# Substitutions in a minibinder against a PilZ domain-containing protein

The target was a PilZ domain-containing protein from Uliginosibacterium.

Target sequence: MLDASDKEPDCSMLTQRERERRAALRRRIDWPLLVTRTTGELLACHAVDVSEEGLRLRSAHAFAPGSLLRLRLQIPGQGECILRSRVCYQVLESDSILTGVRFEQVPPQWGDWLRMAQRC

Starting binder sequence: MSTLDPDGLSPAERRLVRKYMRRFSRFVRRNKADKKALRSPEEKRAFMRKMFAEWLEIDAELQREHRRLR

Here is the predicted structure of the unmutated complex.
Amino acid sequence: MLDASDKEPDCSMLTQRERERRAALRRRIDWPLLVTRTTGELLACHAVDVSEEGLRLRSAHAFAPGSLLRLRLQIPGQGECILRSRVCYQVLESDSILTGVRFEQVPPQWGDWLRMAQRC
Amino acid sequence: MSTLDPDGLSPAERRLVRKYMRRFSRFVRRNKADKKALRSPEEKRAFMRKMFAEWLEIDAELQREHRRLR
Repeated sequence: MLDASDKEPDCSMLTQRERERRAALRRRIDWPLLVTRTTGELLACHAVDVSEEGLRLRSAHAFAPGSLLRLRLQIPGQGECILRSRVCYQVLESDSILTGVRFEQVPPQWGDWLRMAQRC
Repeated sequence: MSTLDPDGLSPAERRLVRKYMRRFSRFVRRNKADKKALRSPEEKRAFMRKMFAEWLEIDAELQREHRRLR
């Protein structure tokens, strides 16, 4: 069964050139984000950039790679969106933890909403 | 008062989420405006530390209020 094309190596496997390209596709944002773990915990997080495929969030909390998170994200002009996502990586910073996630499910209009919200 | 919640939240938890999402929205707008006024890398770095500290306080309050509802 050779259908693991969407099971690329973890996000941390990108080359420098690929990382630069993905950074160009990601838009810096500053949007409110509440995260729900599968345990039911509600966590206030800060969404710091976003793309069609994922986002990075800052939190006081660790999220193990491979974990599922439900993201409640307020999109300017479009309202609230619930995104199911999976943790790809974490980076420890001095005050917080930066977590990269990949969306597993997005609304069909996600790309359009993202483009419209980033222009406003 | 929506009872729909893909995350399985109670009505009280749903109200708490709405409260904190509104608070976060104000926080984000204010910080965006304040960030525009900064001129030096040092000011921007200090601003980011202050912003994260305030955000962590908001998260701690959310945790306390949420724990009360459980």

All structures and binding outcomes here were computed, not measured.

## 1. Asp7Asn

Binder Asp7, a loop residue, formed a salt bridge with target Arg72. Predicted binding worsened with Asp7Asn, and the starting design remained the current lead. The variant could not be placed reliably on the target. Asparagine keeps the size of aspartate but lacks its charge, which suggested that the charge mattered.

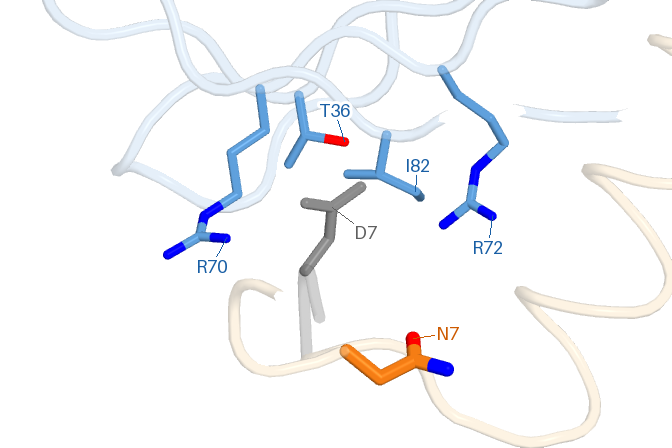
Asp7Asn overlaid on the earlier pose, with the old side chain gray, the new one orange, and target Thr36, Arg70, Arg72 and Ile82 blue. In every panel, a dashed line is a polar contact in that particular model; only those that persist from model to model count as bonds in the text.

## 2. Phe24Leu and Lys44Arg

In binder helix 1, Phe24 lay against target Pro32, Leu34 and Ala44; Lys44, in helix 2, had no stable contact. Together, Phe24Leu and Lys44Arg produced much tighter predicted binding, and this variant became the current lead.

Leu24 kept target Pro32 and Leu34, while Arg44 sat near the like-charged target Arg28. Contact with target Ser59 passed from binder Trp55 to Phe52. The smaller leucine may have let the helices settle better, but neither substitution was tested alone.

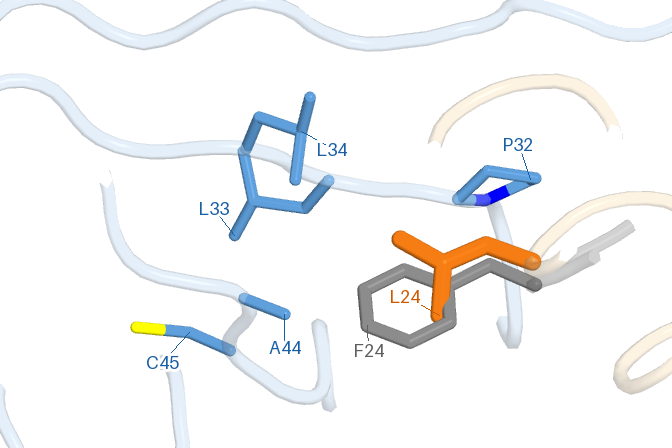
Phe24Leu beside target Pro32, Leu34 and Ala44.

## 3. Leu9His, Arg49Gln, Asp59Gln and Leu62Ile

Binder loop residue Leu9 grazed target Arg72. In helix 2, Arg49 paired with target Asp95, Asp59 hydrogen-bonded to target His61 and the Ala44 backbone, and Leu62 covered target Leu42 through Ala44. The combined variant was predicted to bind much less strongly and was dropped. It had no dependable pose. Neutralizing two charged contact residues was a plausible but unisolated cause.

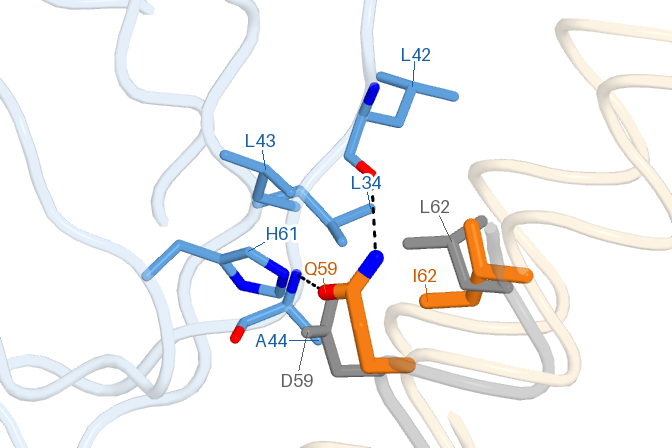
Asp59Gln and Leu62Ile beside target Leu42, Leu43, Ala44 and His61.

## 4. Asp5Trp, Asp7Trp, Arg49His and Trp55Phe

Binder Asp5 brushed target Arg72 and Ile82, while Asp7 and Arg49 formed salt bridges with target Arg70 and Asp95, respectively. Trp55, in helix 2, lay along target Ala44 through His46 and hydrogen-bonded to that strand's backbone. Modelled binding worsened greatly with the four substitutions, and none was kept.

Trp5 found no stable partner, Trp7 met target Leu68 through Arg70, and His49 hydrogen-bonded to target Asp95. Phe55 preserved the packing but lacked the ring NH that donates a hydrogen bond. Losing this bond and both salt bridges probably outweighed the added contacts.

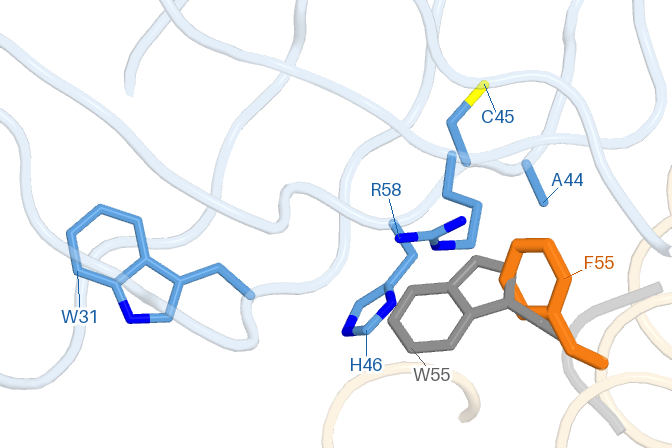
Trp55Phe beside target Ala44, Cys45 and His46.

## 5. Ser25Ala, Met51Leu, Asp59Glu and Gln63Pro

Ser25, in binder helix 1, skimmed target Pro32 and Gln74. In helix 2, Met51 touched target His46, Asp59 bonded to target Ala44 and His61, and Gln63 touched target Leu43. This step produced far weaker predicted binding and was discarded. No reliable pose emerged. Proline lacks a backbone NH and may have disturbed helix 2, although its effect was not separated from the others.

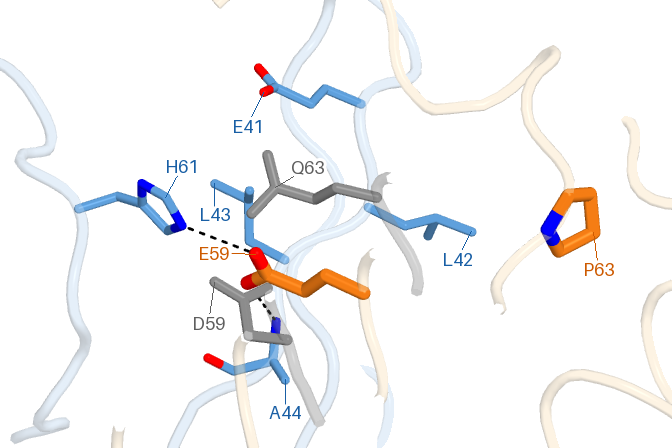
Asp59Glu and Gln63Pro beside target Leu43, Ala44 and His61.

## 6. Leu9Phe

Binder Leu9 made only marginal contact with target Arg72. The Leu9Phe variant was expected to bind more strongly and became the current lead. Phe9 reached target Leu42, and binder Pro6 gained packing against target Arg70. The larger ring probably covered hydrophobic surface beyond leucine's reach.

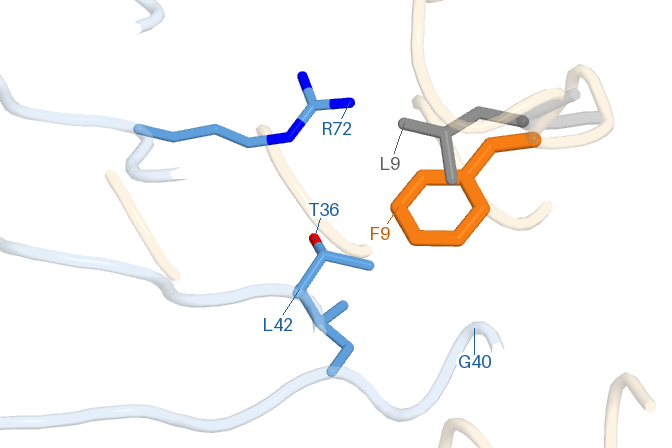
Leu9Phe beside target Thr36, Leu42 and Arg72.

## 7. Val28Ile

Val28, in binder helix 1, rested on target Asp30 and Pro32. Computed binding held about steady with Val28Ile, and the current lead was unchanged. Ile28 added target Trp31, but binder Leu24 lost target Leu34, and binder Met21 exchanged target Gln74 for Leu73. The gains and losses may have cancelled.

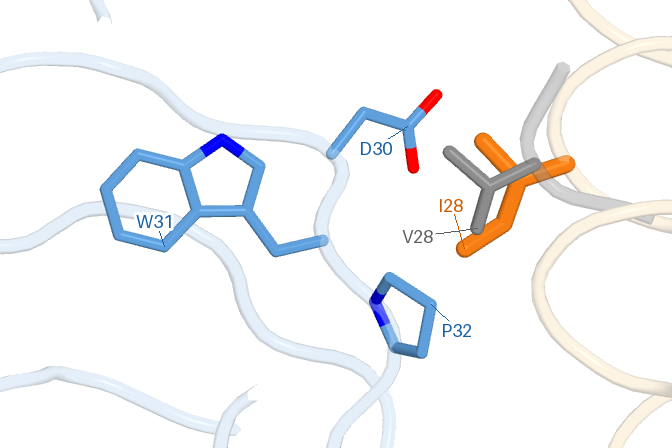
Val28Ile beside target Asp30, Trp31 and Pro32.

## 8. Val28Ala and Lys35His

Binder Val28 touched target Asp30 and Pro32, and Lys35, further along helix 1, only just reached that aspartate. Val28Ala with Lys35His produced weaker predicted binding and was not retained. Ala28 lost target Pro32, and His35 had no lasting contact. Alanine was perhaps too short to cover the proline, though removing a positive charge near target Asp30 could also have contributed.

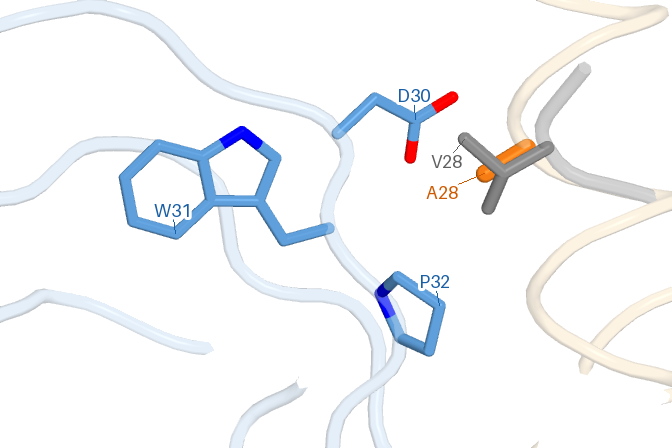
Val28Ala beside target Asp30, Trp31 and Pro32.

## 9. Tyr20Phe and Leu62Trp

Tyr20, in binder helix 1, lightly touched target Leu34, while binder Leu62 lay on target Leu42 through Ala44. The double variant was predicted to bind far less strongly and was set aside. Its placement was uncertain, so contacts offered no explanation. Tryptophan may have been too bulky against the strand, but a role for the lost tyrosine hydroxyl was not excluded.

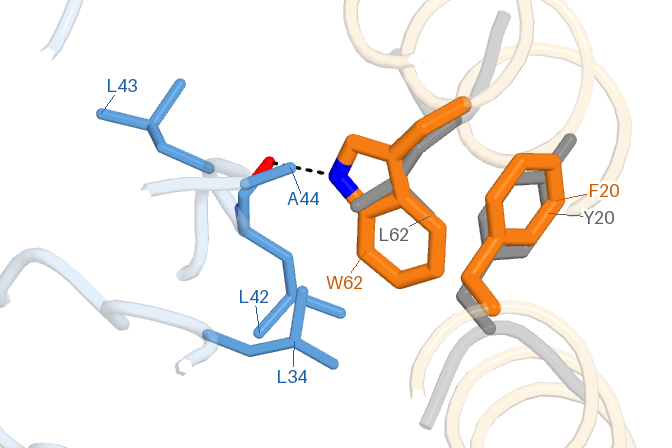
Leu62Trp and Tyr20Phe beside target Leu34, Leu42, Leu43 and Ala44.

## 10. Phe52Trp

Phe52, in binder helix 2, contacted target His46, Arg58, Ser59 and Ser96. Predicted binding stayed roughly level with Phe52Trp, and the current lead stood. Trp52 gave up target His46 and hydrogen-bonded to the backbone of target Asp95. The site appeared to accept either aromatic ring.

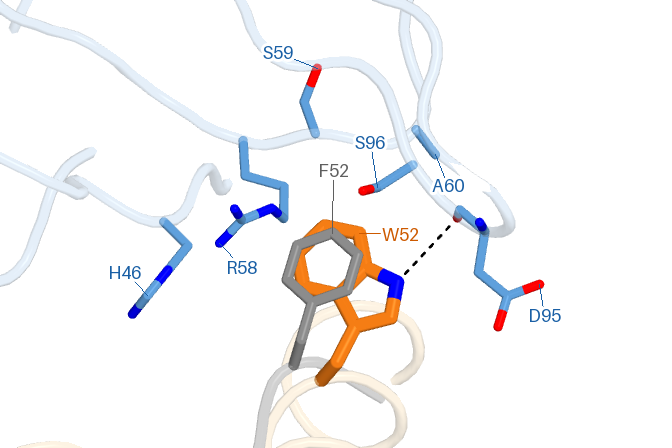
Phe52Trp beside target His46, Arg58, Ser59, Asp95 and Ser96.

## 11. Met21Leu, Val28Ile, Phe52Trp and Asp59Glu

Met21, in binder helix 1, touched target Pro32, Leu34, Arg72 and Gln74. Binder Val28 rested on target Asp30 and Pro32, Phe52 lay on the patch around target Ser59, and Asp59 bonded to target Ala44 and His61. The four substitutions produced tighter modelled binding, and all entered the current lead.

Leu21 traded target Arg72 for Leu33 and Leu73, and Ile28 picked up target His46 as Trp52 released it. Glu59 kept both hydrogen bonds and added packing against target Leu43 and His61. Binder Lys32 also gained a salt bridge with target Asp30. Val28Ile and Phe52Trp had each been neutral alone, so the benefit probably arose from the other substitutions or from the combination.

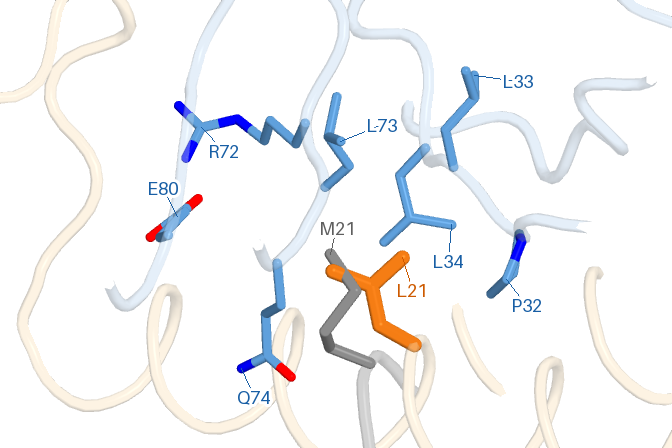
Met21Leu beside target Pro32, Leu33, Leu34, Leu73 and Gln74.

## 12. Pro6Lys, Arg14Glu, Leu24Tyr and Trp52Ala

Binder loop residue Pro6 lay against target Arg70 and Ile82, and Arg14, in helix 1, grazed target Glu80. Leu24 touched target Pro32, and Trp52 covered target Arg58, Ser59 and Ser96. This variant was expected to bind less strongly and was dropped.

Tyr24 added target Ala44, but Lys6 scarcely reached the target and Ala52 made no stable contact. Glu14 paired with target Arg72 in place of binder Asp5 and approached the like-charged target Glu80. Lost packing and repulsion were both plausible causes.

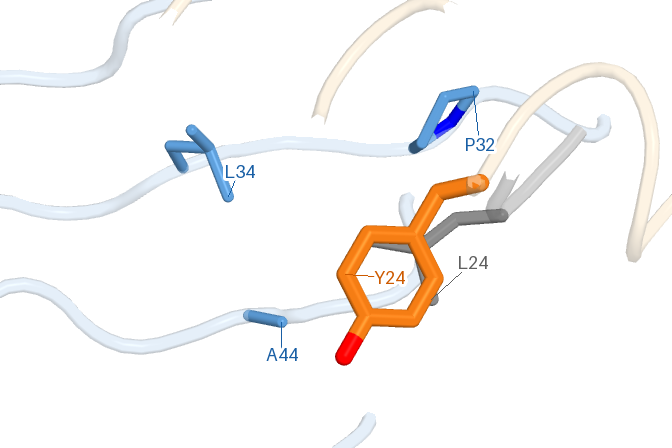
Leu24Tyr beside target Pro32, Leu34 and Ala44.

## 13. Asp7Tyr, Arg14Glu, Leu24Gly and Gln63Arg

Binder Asp7 hydrogen-bonded to target Thr36 and paired with target Arg70 and Arg72. Arg14 brushed target Glu80, Leu24 met target Pro32, and Gln63 bonded to the backbone of target Leu42. Predicted binding worsened at this step, leaving the current lead in place.

Tyr7 disengaged, and Gly24 retained little contact. Glu14 and Arg63 formed salt bridges with target Arg72 and Glu41, respectively, though Glu14 again neared target Glu80. The new pairs apparently did not offset the lost loop interactions, and glycine may also have loosened helix 1.

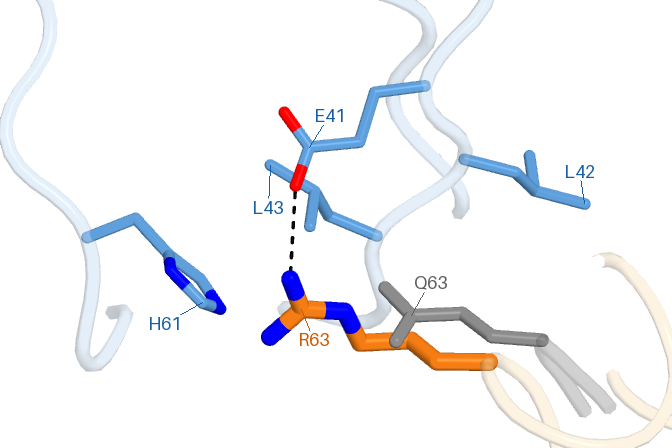
Gln63Arg beside target Glu41, Leu42 and Leu43.

## 14. Glu59His

Binder Glu59 hydrogen-bonded to target His61 and the Ala44 backbone. Glu59His produced weaker computed binding and was not kept. His59 preserved the packing and the backbone bond but lost the bond to target His61, and binder Trp55 lost its bond to target Ala44. A carboxylate seemed better suited to this polar network.

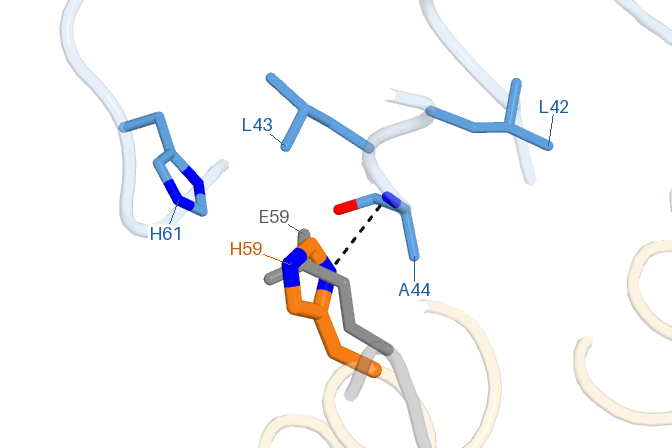
Glu59His beside target Leu43, Ala44 and His61.

## 15. Phe9Leu

Binder Phe9 spanned target Leu42 and Arg72. The Phe9Leu reversion was predicted to bind less strongly, so phenylalanine stayed. Leu9 kept only target Arg72, although binder Val17 gained contact with target Leu42. As in step 6, the ring's longer reach was the likely advantage.

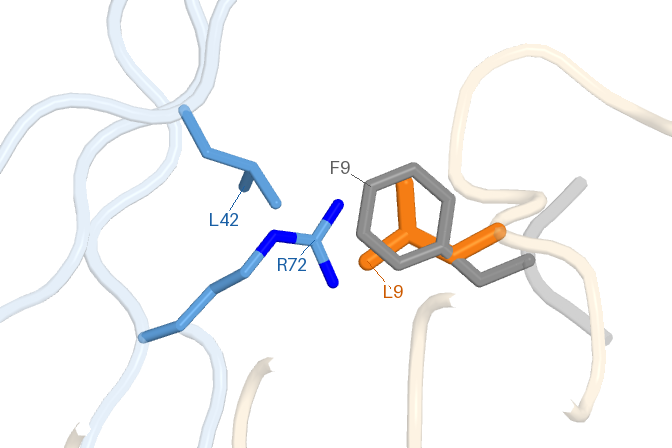
Phe9Leu beside target Leu42 and Arg72.

## 16. Leu21Met

Binder Leu21 sat against target Pro32, Leu33, Leu34, Leu73 and Gln74. Modelled binding was essentially steady with Leu21Met, and leucine was retained. Met21 touched the same residues, suggesting that leucine was not required for the gain in step 11. Asp59Glu remained a candidate but was never tested alone.

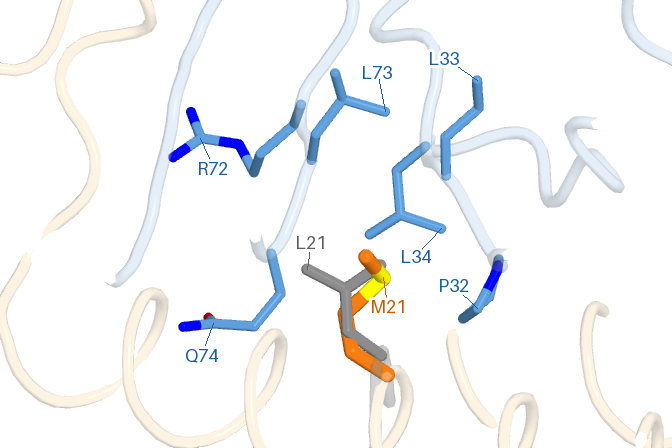
Leu21Met beside target Pro32, Leu33, Leu34, Leu73 and Gln74.

## Final design and target preferences

The best design came from step 11 and was predicted to bind far more strongly than the start. It carried Leu9Phe, Met21Leu, Phe24Leu, Val28Ile, Lys44Arg, Phe52Trp and Asp59Glu.

Final binder sequence: MSTLDPDGFSPAERRLVRKYLRRLSRFIRRNKADKKALRSPEERRAFMRKMWAEWLEIEAELQREHRRLR

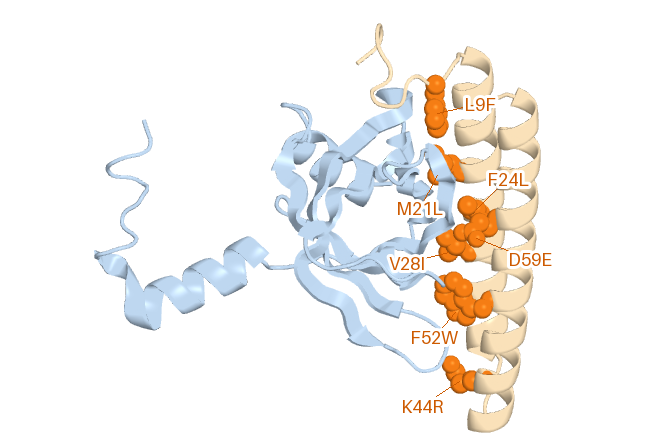
The final complex, with the target pale blue, the binder pale orange and the substituted side chains as orange spheres.

In the binder loop, the predictions favored aspartate at position 7, facing target Arg70 and Arg72, and phenylalanine at 9, reaching target Leu42. Along helix 1, they favored medium-sized hydrophobic side chains around target Pro32: leucine or methionine at 21, valine or isoleucine at 28, and probably leucine at 24. In helix 2, they favored an acid at 59 for target Ala44 and His61, and accepted phenylalanine or tryptophan at 52. Tryptophan at 55 and leucine at 62 also appeared useful, although only combined substitutions tested them.

The clearest changes to avoid were neutralizing binder position 7, shrinking 9 to leucine and placing histidine at 59. With less certainty, the predictions disfavored very small residues at 24, 28 or 52, glutamate at 14, added bulk at 62 and proline within helix 2.